The binder covers a surface of a Sphingomonas nuclear transport factor 2 family protein where a helix bearing leucine and methionine side chains runs beside several strands, with mostly acidic residues around the edge. All structures and binding effects are computational predictions, with no experimental measurement behind them.

Target sequence: MSCVSTIDHQARLDVRELLSRYCQYIDHNQGAAFAELFTHDAVFELSDGTRLTSMDEFRLIPGMVWEMGGGKWRHQITNVVIDRGVTYREVTVTATGLVLDWNRGGAMASCYDYRIEVCRSHAWRIRKFYGGEVGSNVDTGPCHAWMNPPPKTLADVRMI

Starting binder, a 64-residue minibinder with two helices: MISMFAFFRPVIEVLRLFLRLKKSGLLTEDEEEYIEKEIRKLIRREWRKFERRRRRSRRRRRRR

The first mutant is Arg16→Ile + Glu51→Tyr. In binder helix 1, Arg16 hydrogen-bonds to the target's Arg51 backbone and forms a salt bridge with its Glu57; in helix 2, Glu51 pairs with target Arg104 near the like-charged Asp101. The mutant ranks far lower than the start and has no reliable docked position. Lost charge pairing is a plausible cause, though neither substitution is isolated.

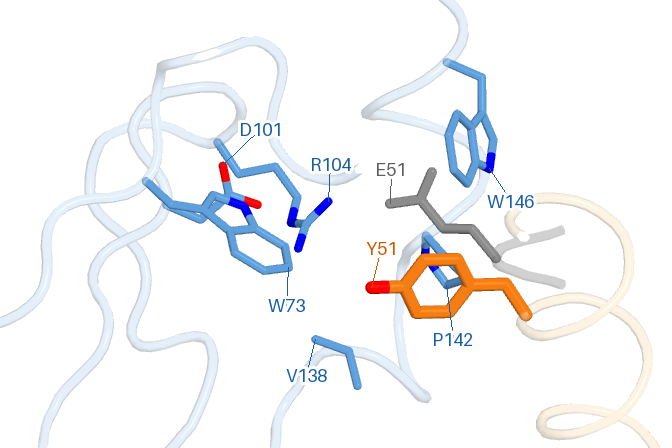
Glu51→Tyr, with the old side chain in gray, the new in orange, and target residues including Asp101 and Arg104 in blue. Throughout, dashed lines are the polar contacts of just the one model drawn; some don't hold up in repeat predictions, and the text doesn't count them.

Leu19→Gln + Glu51→Leu changes the same glutamate and a helix 1 leucine resting on target Asp56, Glu57 and Leu60. It is inferior by the score. The binder shifts: Gln19 retains only target Leu60, Leu51 meets target Val138 and Asp139, and the N-terminal hydrogen bonds to target Glu133 disappear. Either substitution could drive this displacement.

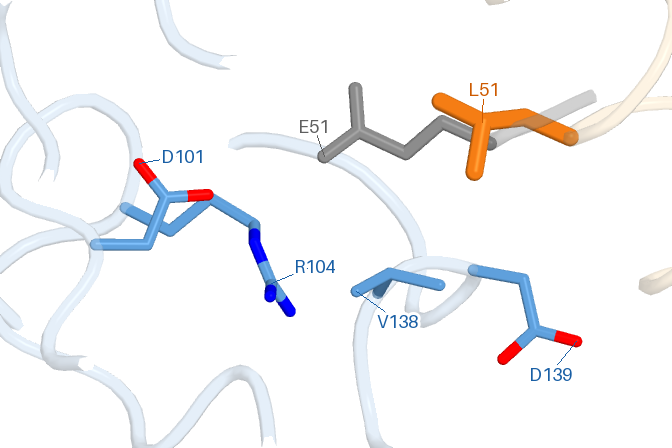
Glu51→Leu with target Asp101, Arg104, Val138 and Asp139.

In Phe8→Met + Ser24→Ala, both on helix 1, the original phenylalanine lies against target Leu46, Met64 and Met68, while the serine has no stable partner. The pair ranks far lower, and its placement is uncertain. Flexible methionine may fill this hydrophobic patch less well than a ring, although an effect of Ala24 cannot be excluded.

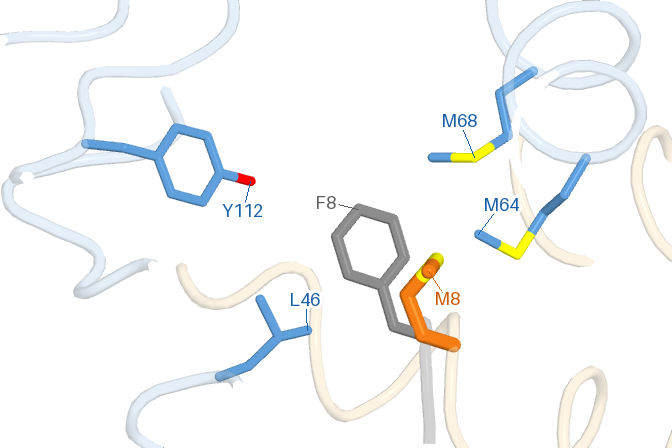
Phe8→Met, overlaid on the earlier pose, with target Leu46, Met64, Met68 and Tyr112.

Leu19→Tyr + Arg44→Pro replaces the leucine over target Asp56, Glu57 and Leu60, along with a helix 2 arginine paired with target Glu67. This mutant is far inferior by the score, with no dependable binding mode. Tyrosine may crowd the target helix, while proline removes a charge and could kink the binder.

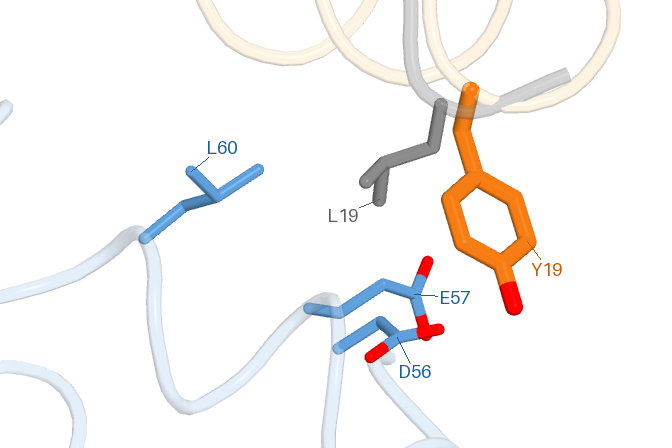
Leu19→Tyr, overlaid on the earlier pose, with target Asp56, Glu57 and Leu60.

Met4→Ile + Arg40→Lys alters both helices. Met4 touches target Trp73 and Ala109 and makes a backbone hydrogen bond to target Glu133; Arg40 leans on target Glu67 and forms a salt bridge with it. The mutant ranks higher and becomes the running best. Ile4 keeps the backbone bond and now contacts target Met68, Tyr112 and Glu133, whereas Lys40 touches Glu67 without the salt bridge. A better fit of the branched isoleucine is plausible, but the gain belongs to the pair.

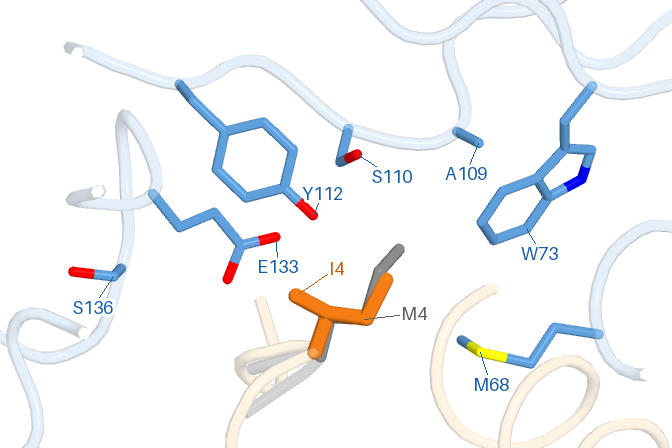
Met4→Ile with target Met68, Trp73, Ala109, Tyr112 and Glu133.

Arg58→Gln replaces a helix 2 arginine that, in the running best, sits near target Arg104. It is superior by the score and is carried forward with Ile4 and Lys40. Gln58 makes no lasting contact, so relief of repulsion between positive charges is the likely benefit.

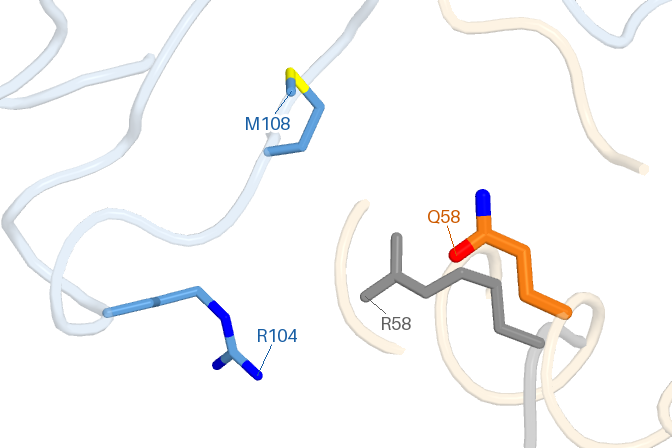
Arg58→Gln with target Arg104 and Met108.

Trp47→Tyr exchanges a helix 2 ring that contacts target Met68 and Trp73 and hydrogen-bonds to the Met68 backbone. The ranking is essentially unchanged, and Trp47 stays. Tyrosine touches both residues without that bond, which suggests the bond is dispensable.

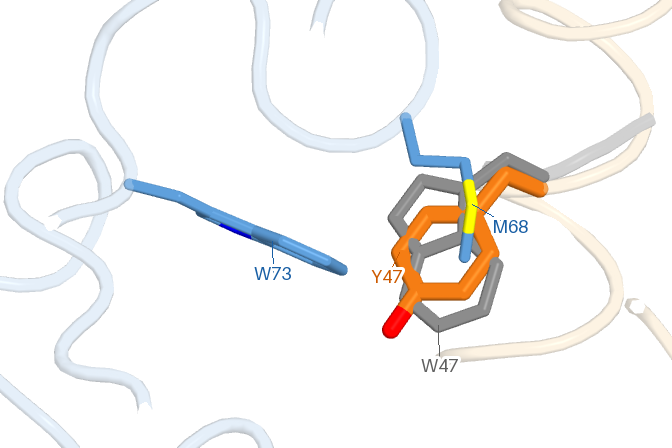
Trp47→Tyr with target Met68 and Trp73.

Leu15→Phe changes a helix 1 residue seated on target Leu60 and Met64. It ranks lower than the running best. Phenylalanine reaches the same partners, so the contacts offer no explanation; its bulkier, flatter shape may fit less well.

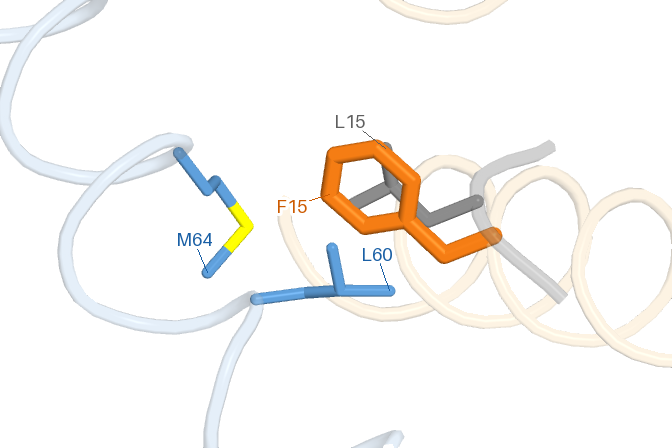
Leu15→Phe with target Leu60 and Met64.

Leu42→Phe + Arg55→Glu lies in helix 2, where Leu42 has no regular target contact and Arg55 presses against the like-charged target Arg104. The mutant is about level by the score and is not adopted. Phe42 remains unengaged, Glu55 forms a salt bridge with Arg104, and binder Arg44 gains packing against target Glu67. Why these contacts bring no net benefit is unclear.

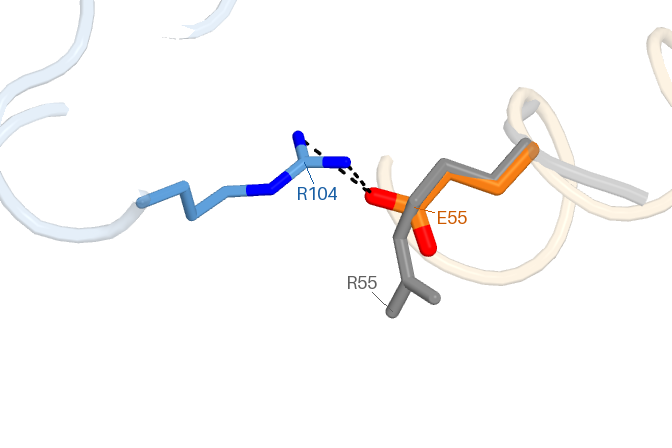
Arg55→Glu beside target Arg104, with the old binder overlaid on the new pose.

Leu19→Tyr, now alone, again replaces the leucine touching target Asp56, Glu57 and Leu60. It ranks far lower and cannot be placed reliably. Tyrosine is therefore damaging even without Pro44, probably because its ring is too large for this close approach between helices.

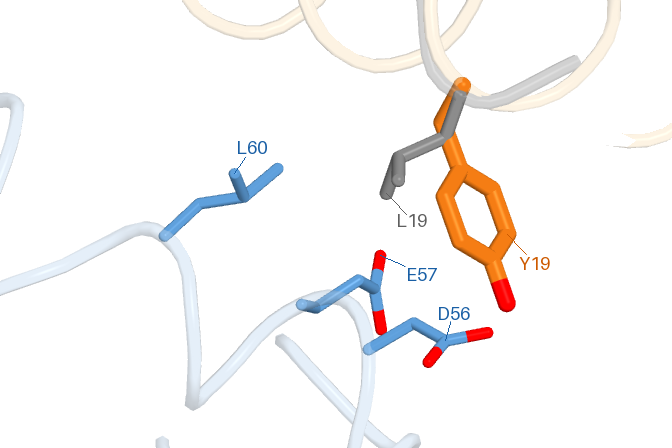
Leu19→Tyr alone, overlaid on the earlier pose, with target Asp56, Glu57 and Leu60.

Leu15→Val shortens the side chain that meets target Leu60 and Met64. The result is far inferior by the score, with no well-defined complex. Valine may fall short of these partners and is less favorable in a helix. Together with the phenylalanine result, this suggests a narrow preference for leucine's size and shape.

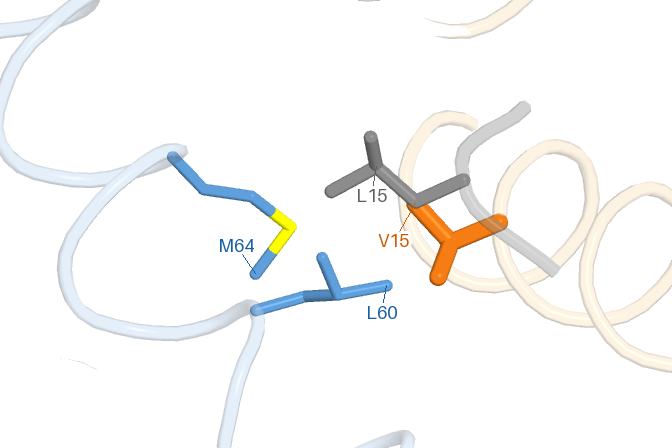
Leu15→Val with target Leu60 and Met64.

Arg44→Glu reverses the charge of a residue salt-bridged to target Glu67. This mutant ranks far lower, and no trustworthy docking emerges. The likely reason is that attraction to Glu67 becomes repulsion.

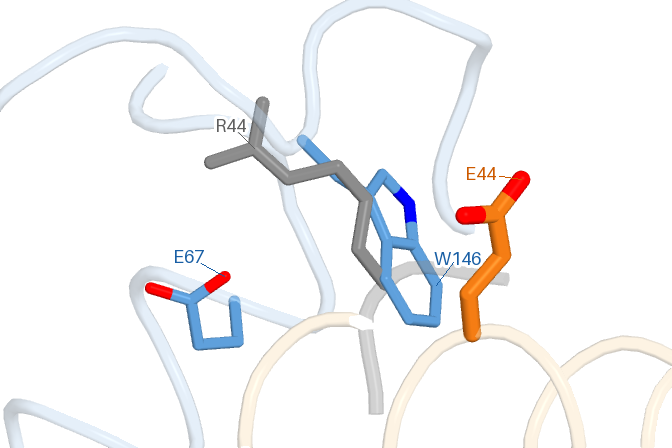
Arg44→Glu with target Glu67 and Trp146.

Ile4→Thr + Arg9→Trp changes the start of helix 1. Ile4 contacts target Met68, Tyr112 and Glu133, while Arg9 engages both the backbone and the carboxylate of target Asp48. By the score the pair is far inferior, and its position on the target is unresolved. Reduced hydrophobic packing, loss of the salt bridge, or both could be responsible.

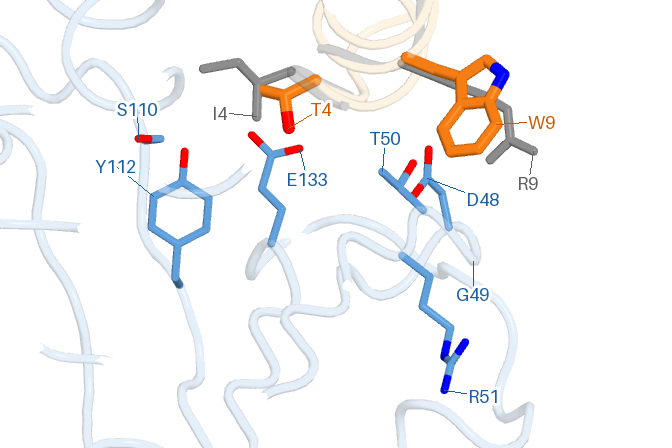
Ile4→Thr + Arg9→Trp, overlaid on the earlier pose, with target residues including Asp48, Tyr112 and Glu133.

Trp47→Phe returns to the ring that rests on target Met68 and Trp73 and bonds to the Met68 backbone. It ranks far lower. Phe47 keeps the packing but lacks the bond, and binder Ile4 loses target Tyr112 and Glu133. Since tyrosine also lacks the bond and is tolerated, that loss alone is an insufficient explanation. A larger ring system with a polar group may seat the binder better.

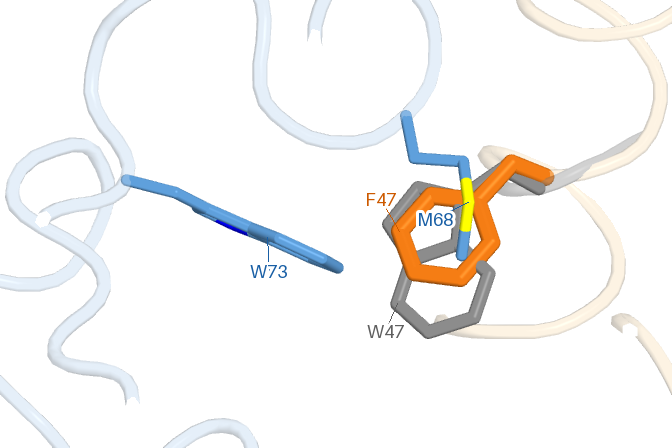
Trp47→Phe with target Met68 and Trp73.

Lys40→Arg + Trp47→Phe combines that ring substitution with reversal of the lysine lying against target Glu67. It is far inferior to the running best by the score. Arg40 regains its salt bridge, but Phe47 again only packs, and binder Ile4 again loses target Tyr112. The restored charge pair apparently cannot offset the phenylalanine.

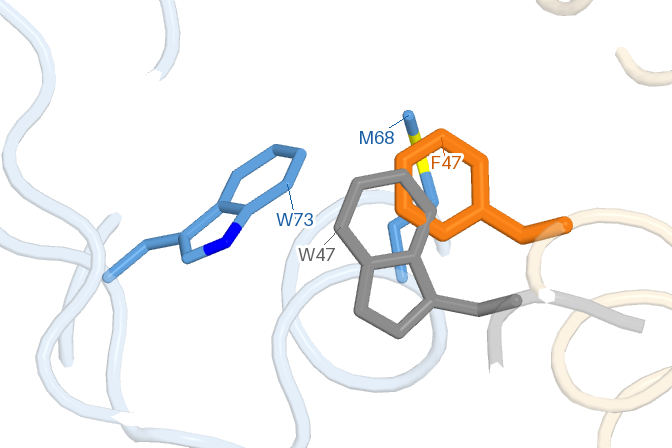
Trp47→Phe in the double mutant, with target Met68 and Trp73.

Phe7→Gln replaces a helix 1 ring lying on target Met68. The mutant ranks far lower and has no convincing bound arrangement. A polar amide is probably a poor substitute for aromatic packing on methionine.

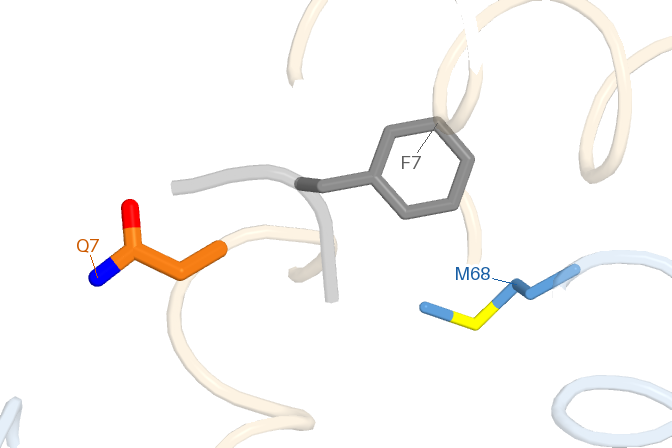
Phe7→Gln, overlaid on the earlier pose, with target Met68.

The best design overall carries Met4→Ile + Arg40→Lys + Arg58→Gln. It ranks far higher than the start, and its interface is predicted with confidence.

Final sequence: MISIFAFFRPVIEVLRLFLRLKKSGLLTEDEEEYIEKEIKKLIRREWRKFERRRRRSQRRRRRR

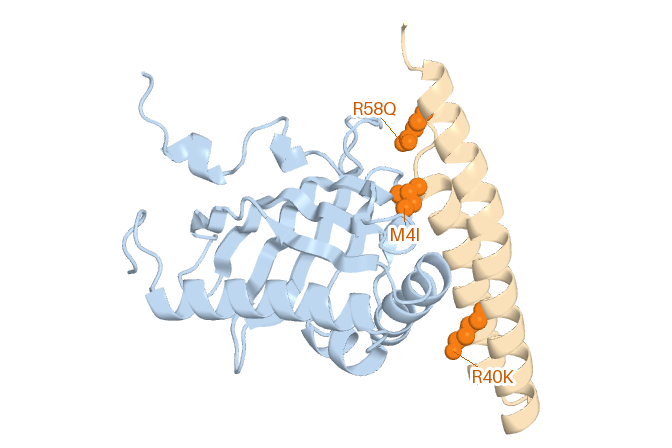
The final complex, with the target in pale blue, the binder in pale orange, and side chains that differ from the start as orange spheres.

Against this target, the predictions favor a hydrophobic face on binder helix 1: isoleucine at 4 (introduced together with Lys40), phenylalanines at 7 and 8 around target Met68, and leucines at 15 and 19 along target Leu60. Binder Phe5, Val11 and Ile12 extend this face but are untested. In helix 2, position 47 favors tryptophan or tyrosine against target Met68 and Trp73.

Around that core, the predictions favor a positive residue at 44 facing target Glu67 and a neutral one at 58 near target Arg104. Arginines at 9 and 16 probably help by pairing with target Asp48 and Glu57, though that evidence comes from double mutants. The choices to avoid are glutamine at 7, valine or phenylalanine at 15, tyrosine at 19, an acid at 44 and phenylalanine at 47.